User: The target is a DUF4031 domain-containing protein from Actinomycetes: MTVYVDDMRRRANLTGRPARWSHLMADGPYAHDQLMQAALDLGLRPEWIQHEGTHREHFDVTETVRQCAIAAGIAEPISYPRQTGELLARKRITHLDTQETR

The starting antibody Fv, numbered sequentially along its heavy (HC) and light (LC) chains, is: VH: EVQLVQSGAEVKKPGASVKVSCKASGYTFEAQDISWVRQAPGQRLEWMGYIEPLDGTTKYNEKFTGRVTITRDTSASTAYMELSSLRSEDTAVYYCARIVFIKFSFQIGALDYWGQGTLVTVSS VL: DIQMTQSPSSLSASVGDRVTITCRASQDINNFLNWYQQKPGKAPKLLLYYADILESGVPSRFSGSGSGTDYTLTISSLQPEDFATYFCQQSLSTSLTFGGGTKVEIK

The predicted pose of the binder on its target:
């Protein structure tokens, strides 16, 4: 499984509809394409990707989307902040190695 | 490809009820809300309500309070809208549409995919 | 409810003309405004969302602008396929409301 969703569940209420936000992320050599496909399968808008092209690229997802992603087998649940931080650290090392070899 | 496919046209008498179905495909049905909107001949679009398919939570336009019921069957990836106590002024095309509320820090509320519409005619 | 007022209710223009359609909200809607195109006998189609973001697959001749209570849809060079009715819709409230529409007729 190379697509992950954490459990940050940060509260947000910008338009009168409260929501809790978590991160949908991917790792591995096909991370971008796999993240994009997961987003499409969950009905997210591709242009809503954050930090595209970096080790931090992700989608912000509601609790509803998070639960759907896990139940559908689209993403593996991970814990915020520990496992999210470990994932980002691994991706940063891979990203830096790619840049240094250029 | 995202698709919303609605049930066929219906002719009803005043006082009857109608139930329109909307089958979704091409995405995880429970992950995005479904909205119902109608359009009477020559009139503006009128929002009727939406359902959050994961838990069945609904919100209705108060204009239809007591007459509209929105439900879903998650195993069939299908939403339903039932309008009761029909009147001639309920003659309209009824649409389902996927409503996308969520972007980072902002709720958009856009209807990005629409069903083909279901004509409901109410006549004596 | 937030009331949406569109103007004009109809217009006629020639191919190649610049067309401007306006939408006014009864209160500040903070760019939570979407635009739709509807051709006769068809469902509406999303054109723009969040006031000025172009939906994927929509031609770049469509653009949006405005803020607060006043919003504008512009077609920079009208094409024959742009014959349609255009609606705005606010989403600041989850109780969605639509404008009355603007029918664009091609001369």
């Amino acid at each position: 499984m190379t697509v992950y969703v954490d459990d940050m569940r940060r509260r947000a209420n910008l338009t009168g509809r409260p929501a809790r936000w978590s991160h949908l992320m991917a790792d591995g050599p096909y991370a971008h394409d796999q993240l994009m496909q997961a987003a499409l399968d969950l009905g997210l808008r591709p242009e809503w990707i954050q930090h595209e092209g970096t080790h931090r690229e992700h989608f912000d997802v509601t609790e509803t989307v998070r639960q759907c992603a896990i139940a559908a087998g689209i993403a593996e649940p991970i814990s915020y902040p520990r496992q999210t931080g470990e994932l980002l650290a691994r991706k940063r090392i891979t990203h830096l190695d790619t840049q240094e070899t250029r | 490809e995202v698709q919303l496919v609605q049930s066929g046209a219906e002719v009803k008498k005043p006082g009857a009820s109608v139930k329109v179905s909307c089958k979704a495909s091409g995405y995880t049905f429970e992950a995005q809300d479904i909205s119902w909107v109608r359009q009477a001949p020559g009139q503006r679009l009128e929002w009727m309500g939406y359902i959050e398919p994961l838990d069945g939570t609904t919100k209705y336009n108060e204009k239809f309070t007591g007459r509209v019921t929105i439900t879903r069957d998650t195993s069939a990836s299908t939403a339903y809208m039932e309008l009761s106590s029909l009147r001639s002024e309920d003659t309209a095309v009824y649409y389902c549409a996927r409503i996308v509320f969520i972007k980072f820090s902002f709720q958009i509320g856009a209807l990005d995919y629409w069903g083909q519409g279901t004509l409901v005619t109410v006549s004596s | 409810d937030i009331q949406m007022t569109q103007s004009p209710s109809s217009l006629s223009a020639s191919v190649g003309d610049r067309v401007t359609i306006t939408c006014r909200a009864s209160q500040d809607i903070n760019n939570f405004l979407n635009w739709y195109q509807q051709k006769p006998g068809k469902a509406p189609k999303l054109l723009l969302y969040y006031a000025d973001i172009l939906e994927s697959g929509v031609p770049s001749r469509f653009s949006g602008s405005g803020s607060g209570t006043d919003y504008t849809l512009t077609i920079s060079s009208l094409q024959p396929e742009d014959f349609a009715t255009y609606f705005c819709q606010q989403s600041l409230s989850t109780s969605l409301t639509f404008g009355g529409g603007t029918k664009v007729e091609i001369k």

Model: All structures and binding outcomes here are computed, not measured.

User: HC Glu52 forms a salt bridge with target Arg17. Good or bad for binding: glutamate 52 to aspartate?

Model: Bad, the prediction says. No reliable bound arrangement emerges. Aspartate keeps the charge but may be too short to reach Arg17.

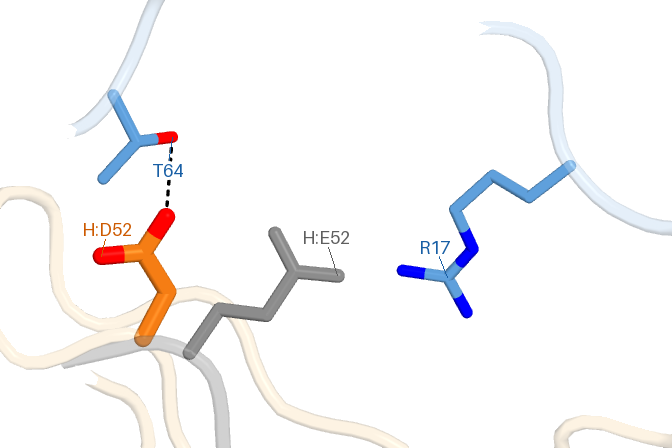
HC glutamate 52 to aspartate near target Arg17 and Thr64, with the old side chain gray, the new orange and target residues blue. Throughout, dashed lines are the polar contacts of just the one model drawn; the text counts only contacts that most of the models share.

User: HC Tyr27 grazes target Leu40, Asp41 and Gly43. Does tyrosine 27 to leucine strengthen binding?

Model: No, predicted binding gets weaker, and the antibody's placement is uncertain. Such light contacts explain little; perhaps the ring supports its own loop.

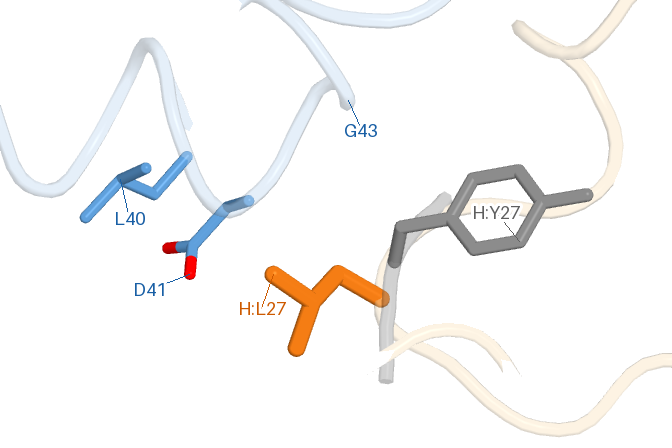
HC tyrosine 27 to leucine near target Leu40, Asp41 and Gly43.

User: HC Glu30 brushes target Thr64 and Cys68, HC Ala31 sits against Leu42 and Cys68, and HC Phe104 against Gln50. Would glutamate 30 to tyrosine, alanine 31 to phenylalanine and phenylalanine 104 to aspartate change binding?

Model: Yes, it is predicted to weaken. With no dependable structure, the mutations cannot be judged separately.

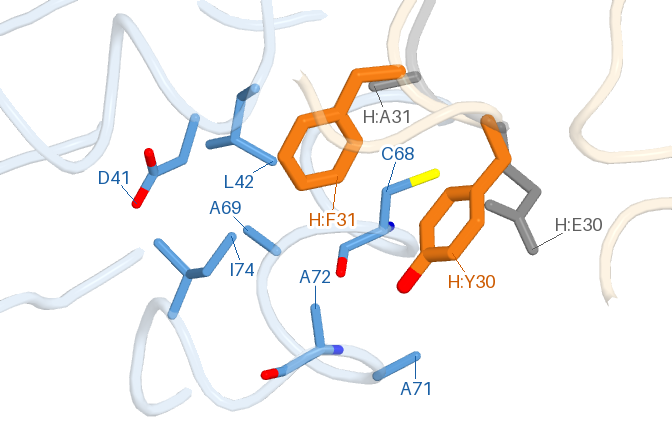
HC alanine 31 to phenylalanine and glutamate 30 to tyrosine, overlaid on the earlier pose near target Leu42 and Cys68.

User: HC Gly26 skims target Leu40, HC Arg98 meets Gly43 near the like-charged Arg45, and HC Phe104 touches Gln50. Good or bad: glycine 26 to alanine, arginine 98 to tyrosine and phenylalanine 104 to leucine?

Model: Bad, as modelled. The complex is too uncertain to show why.

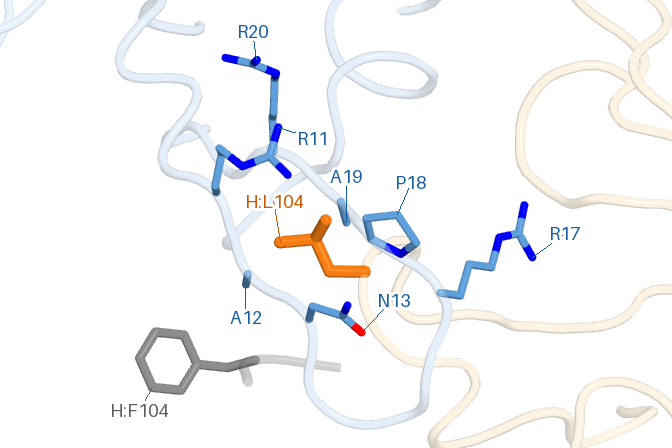
HC phenylalanine 104 to leucine, overlaid on the earlier pose near target Ala12, Arg17 and Pro18.

User: HC Asp112 makes a salt bridge with target Arg45. Does aspartate 112 to asparagine strengthen binding?

Model: No, computed binding weakens, with no clear docking position. Asparagine is similar in size but neutral, so the charge probably matters.

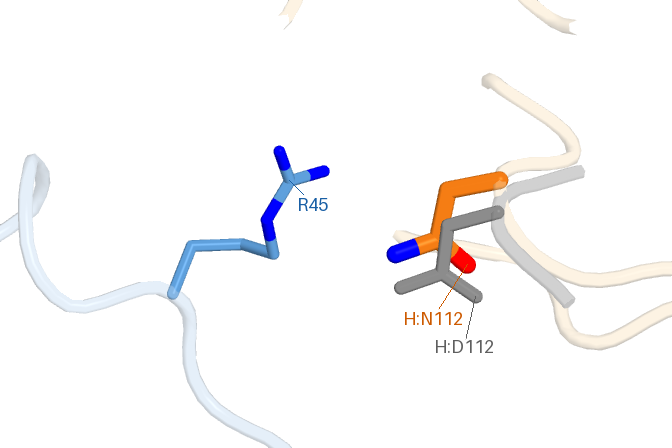
HC aspartate 112 to asparagine beside target Arg45.

User: HC Ala31 rests on target Leu42 and Cys68. Would alanine 31 to leucine make the antibody bind differently?

Model: Yes, more weakly in the prediction, and without a settled pose. Space may be tight here, which would also fit the earlier phenylalanine variant.

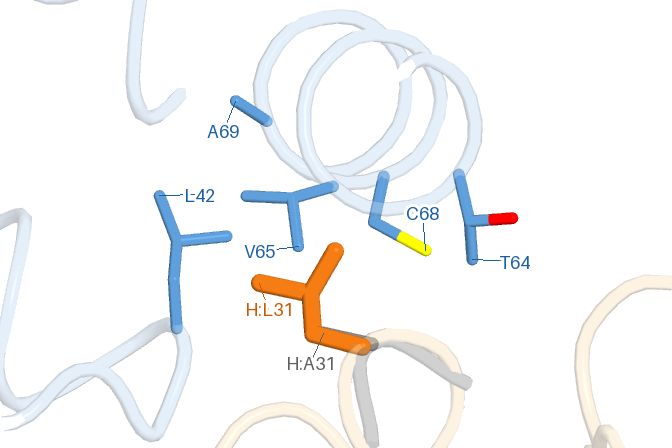
HC alanine 31 to leucine, overlaid on the earlier pose near target Leu42, Val65 and Cys68.

User: HC Thr28 touches target Leu42 and hydrogen-bonds to Asp41's backbone through both backbone and side chain. Good or bad: threonine 28 to valine?

Model: Good, by prediction, and this variant becomes the current lead. Valine keeps the backbone bond and lies against target Leu42 and Cys68. That nonpolar patch apparently prefers a methyl to a hydroxyl, although some packing on target Leu14 and Arg17 disappears.

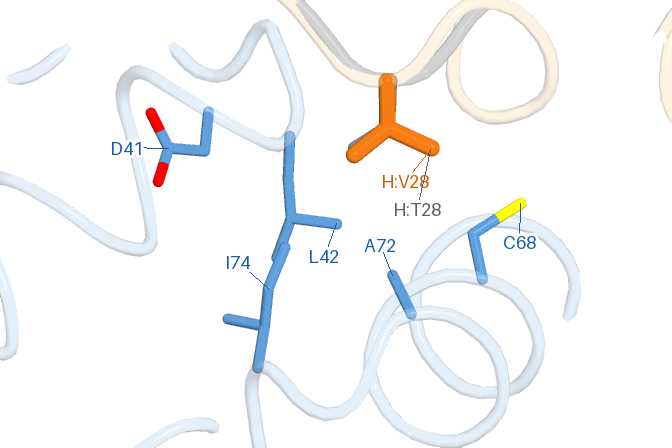
HC threonine 28 to valine near target Asp41, Leu42 and Cys68.

User: HC Ile102 grazes target Trp48, HC Phe104 now touches Asp60, and LC Glu55 pairs with Arg45 near Glu47. Do HC isoleucine 102 to glycine, HC phenylalanine 104 to methionine and LC glutamate 55 to aspartate strengthen binding?

Model: Yes, predicted binding strengthens, and all three carry forward. HC Met104 nestles among target Met8, Arg10, Trp21 and Asp60, its backbone hydrogen-bonding to Asp60. HC Gly102 skims Trp21 and Trp48, while LC Asp55 keeps the salt bridge. Flexible methionine may fit better than a rigid ring, but its contribution is not isolated.

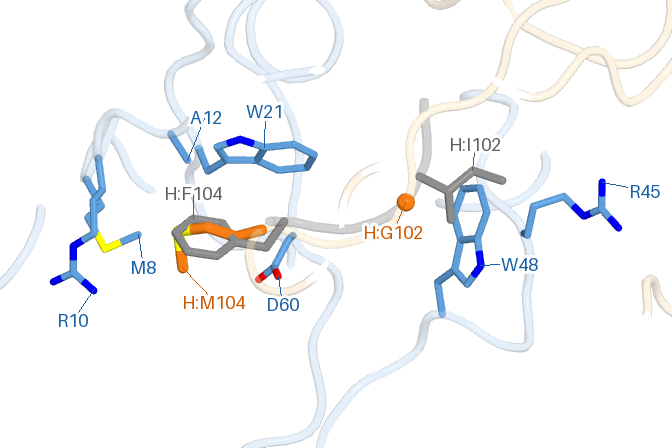
HC phenylalanine 104 to methionine and isoleucine 102 to glycine near target Met8, Trp21, Trp48 and Asp60.

User: HC Gln32 hydrogen-bonds to target Leu42's backbone and touches Gly43. Would glutamine 32 to phenylalanine leave binding any different from the current lead's?

Model: No, essentially no different as modelled, so glutamine stays. The ring lies on target Gly43 and Leu44, perhaps offsetting the lost hydrogen bond.

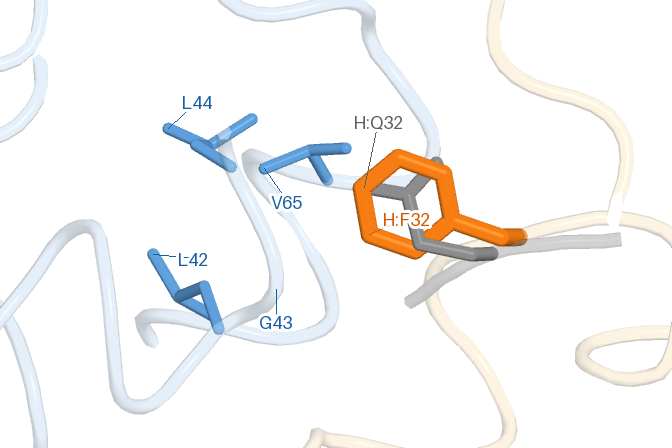
HC glutamine 32 to phenylalanine near target Leu42, Gly43 and Leu44.

User: HC Val28 bonds through its backbone to target Asp41, HC Leu54 touches Thr64, Gln67 and Cys68, and HC Phe101 leans on Arg17. Good or bad: valine 28 to histidine, leucine 54 to glycine and phenylalanine 101 to methionine?

Model: Neither, by prediction, so the current lead stands. HC His28 adds packing with target Cys68 and Ala72, HC Met101 meets Arg17 and Thr62, and HC Gly54 has no lasting contact. Gains and losses may cancel.

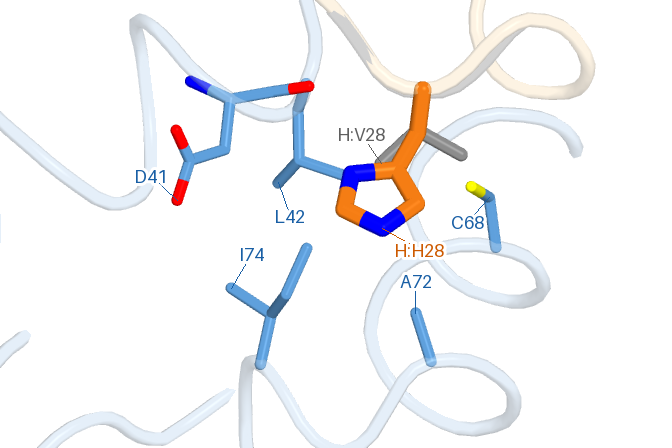
HC valine 28 to histidine near target Asp41, Cys68 and Ala72.

User: HC Glu52 and Asp112 pair with target Arg17 and Arg45, respectively. Do glutamate 52 to tyrosine and aspartate 112 to alanine strengthen binding?

Model: No, binding is expected to weaken. HC Tyr52 touches and hydrogen-bonds to Arg17, while HC Ala112 hardly reaches Arg45. Losing these salt bridges is the likely cost.

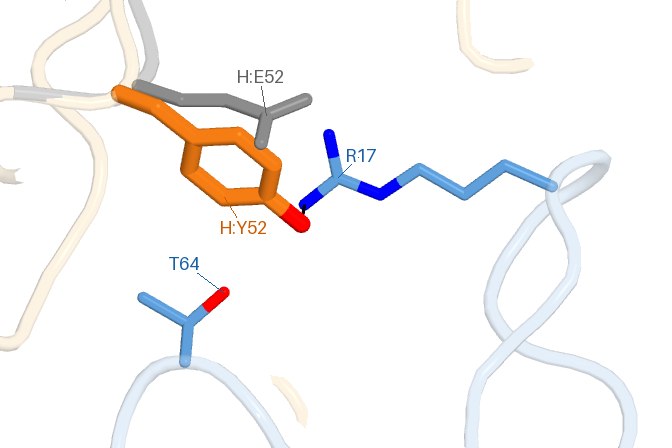
HC glutamate 52 to tyrosine near target Arg17 and Thr64.

User: HC Gln32 contacts target Leu42 and Gly43, and HC Glu52 pairs with Arg17. Would glutamine 32 to threonine with glutamate 52 to tyrosine alter binding?

Model: Yes, predicted binding is far weaker. Threonine only brushes its neighbors, and tyrosine bonds to target Thr64 instead of Arg17. Giving up the Leu42 hydrogen bond without replacement packing probably compounds the lost salt bridge.

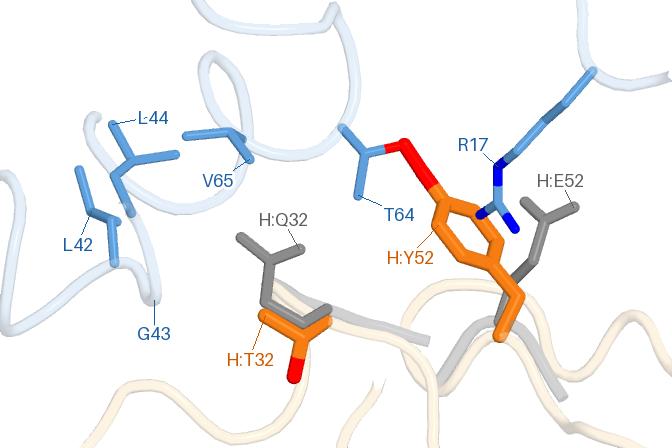
HC glutamine 32 to threonine and glutamate 52 to tyrosine near target Arg17, Leu42, Gly43 and Thr64.

User: HC Glu30 skims target Thr64 and Cys68, and HC Phe101 rests on Arg17. Good or bad: glutamate 30 to alanine and phenylalanine 101 to aspartate?

Model: Good, as computed, and both join the current lead. HC Ala30 stays peripheral, while HC Asp101 touches target Trp21 and takes over HC Glu52's salt bridge to Arg17. A better-placed acid could explain the gain, though alanine may contribute.

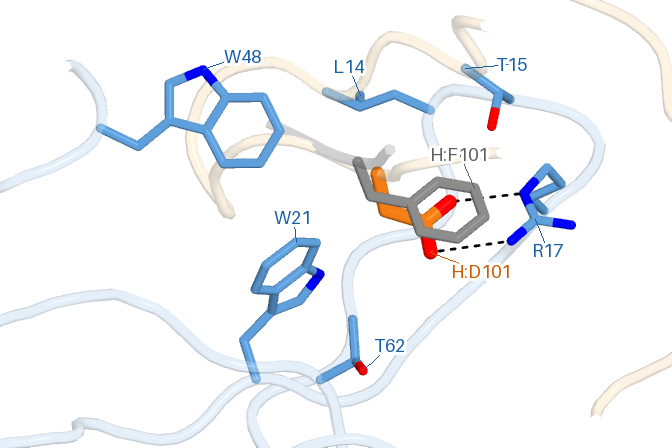
HC phenylalanine 101 to aspartate near target Arg17 and Trp21.

User: HC Lys103 lies against target Trp48. Does lysine 103 to leucine strengthen binding?

Model: No, modelled binding gets weaker. Leucine still meets Trp48, but hydrogen bonds elsewhere rearrange. Lysine's positive charge may suit the aromatic ring and nearby target acids.

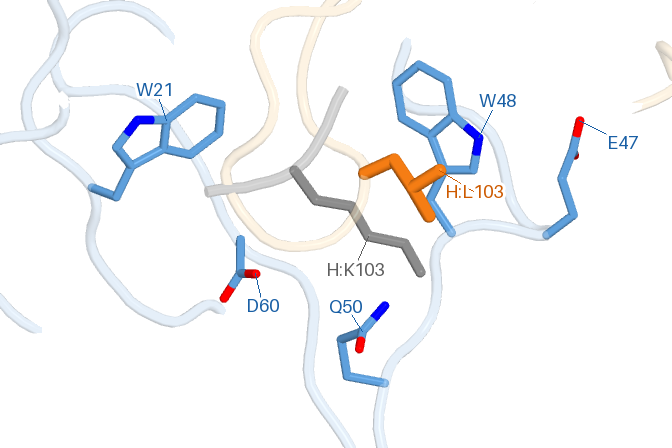
HC lysine 103 to leucine near target Glu47, Trp48 and Asp60.

User: HC Ile99 presses on target Arg17. Would isoleucine 99 to leucine make the antibody bind differently?

Model: Yes, more strongly by prediction, so it is kept. Leucine only grazes Arg17, which loses its salt bridge with HC Asp33 but gains hydrogen bonds with HC Gln107 and LC Ser91. Moving the side-chain branch may let the arginine settle better.

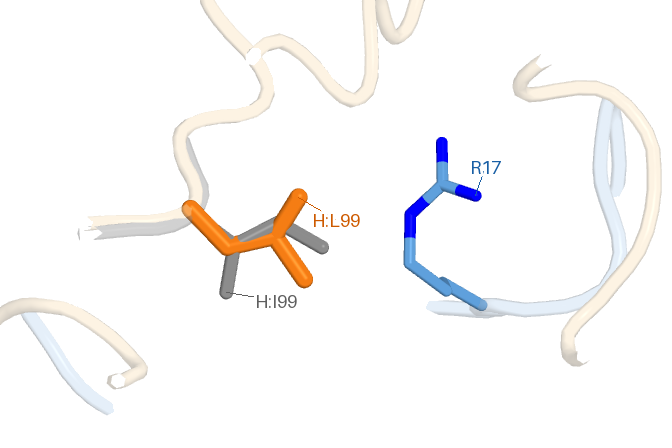
HC isoleucine 99 to leucine beside target Arg17.

User: HC Gln32 contacts target Leu42 and Gly43, HC Asp101 pairs with Arg17, and HC Lys103 touches Trp48 and Gln50. Good or bad: glutamine 32 to phenylalanine, aspartate 101 to valine and lysine 103 to leucine?

Model: Bad, in the prediction. Phenylalanine meets target Gly43 and Leu44, valine Trp21, and leucine Trp48. Earlier, this phenylalanine alone was neutral and this leucine alone hurt; the missing salt bridge may add to the cost.

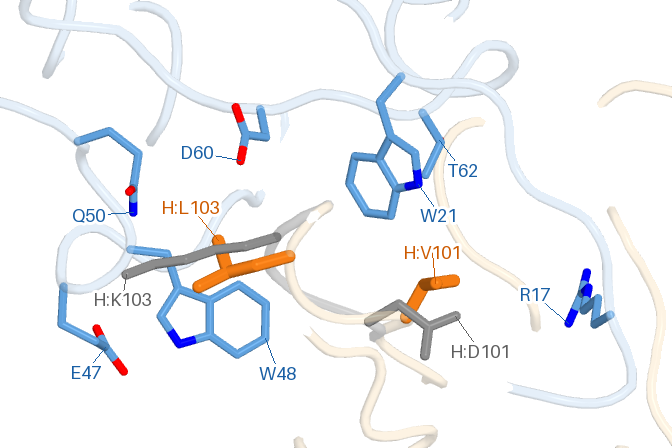
HC lysine 103 to leucine and aspartate 101 to valine near target Arg17, Trp21 and Trp48.

User: HC Lys103 touches target Trp48 and Gln50, while HC Gln107 hydrogen-bonds to Leu14 and Arg17. Do lysine 103 to leucine and glutamine 107 to proline strengthen binding?

Model: No, predicted binding gets much weaker. Leucine retains Trp48, and proline rests on target Leu14 and Thr15 without glutamine's hydrogen bonds. Other bonds to target Gly16, Arg17 and Asp60 vanish too, suggesting that rigid proline distorts the loop and deepens leucine's penalty.

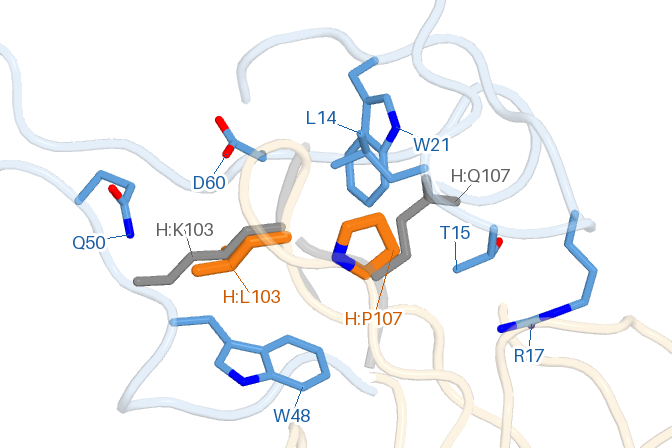
HC glutamine 107 to proline and lysine 103 to leucine near target Leu14, Arg17 and Trp48.

User: HC Gln32 contacts target Leu42 and Gly43, HC Asp101 pairs with Arg17, and HC Met104 sits among Met8, Arg10, Trp21 and Asp60. Would glutamine 32 to phenylalanine, aspartate 101 to valine and methionine 104 to isoleucine change binding?

Model: Yes, it is expected to weaken. Phenylalanine again covers target Gly43 and Leu44, valine trades Arg17 for Trp21, and isoleucine misses Met8 and Arg10. Lost charge and shorter reach are both plausible causes.

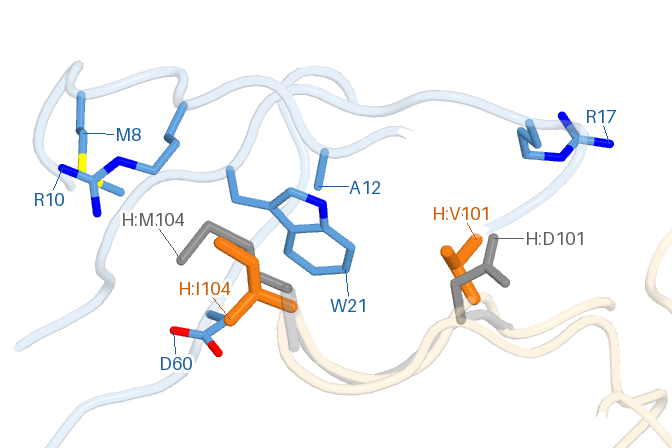
HC methionine 104 to isoleucine and aspartate 101 to valine near target Met8, Arg10, Arg17 and Trp21.

User: Which design comes out best, and what does this target want?

Model: The best is the current lead: VH: EVQLVQSGAEVKKPGASVKVSCKASGYVFAAQDISWVRQAPGQRLEWMGYIEPLDGTTKYNEKFTGRVTITRDTSASTAYMELSSLRSEDTAVYYCARLVDGKMSFQIGALDYWGQGTLVTVSS VL: DIQMTQSPSSLSASVGDRVTITCRASQDINNFLNWYQQKPGKAPKLLLYYADILDSGVPSRFSGSGSGTDYTLTISSLQPEDFATYFCQQSLSTSLTFGGGTKVEIK

It carries HC Val28, Ala30, Leu99, Asp101, Gly102 and Met104, plus LC Asp55. Its predicted binding is far stronger than the starting design's, with a confidently modelled interface.

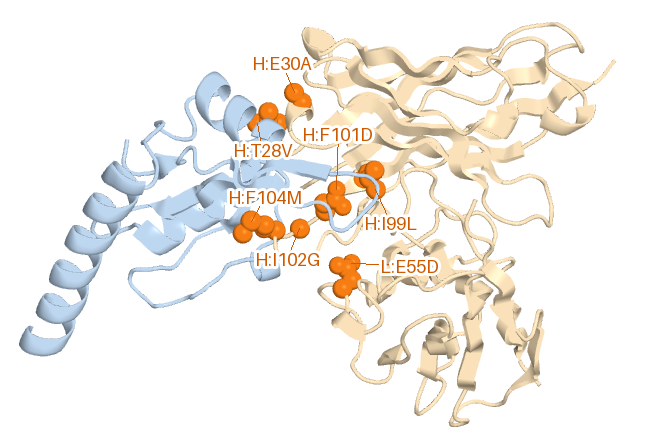
The final complex, with the target pale blue, the binder pale orange and mutated side chains as orange spheres.

The predictions favor acids facing the target's arginines: HC Asp101 at Arg17, and HC Asp112 and LC Asp55 at Arg45. They favor hydrogen bonds from HC Gln107 and LC Ser91, Leu92 and Thr94 to the target's Leu14–Arg17 loop, with leucine at HC 99 apparently leaving room.

For packing, they favor valine over threonine at HC 28, small alanine at HC 31 against target Leu42 and Cys68, lysine at HC 103 against Trp48, and probably flexible methionine at HC 104 reaching Met8 and Arg10. HC 32 accepts glutamine or phenylalanine.

They argue against bulk at HC 31, leucine at HC 27 or 103, neutralizing HC 112, and altering HC Glu52 while it pairs with target Arg17. Threonine at HC 32 and proline at HC 107 also look unfavorable, though each appears only alongside another mutation.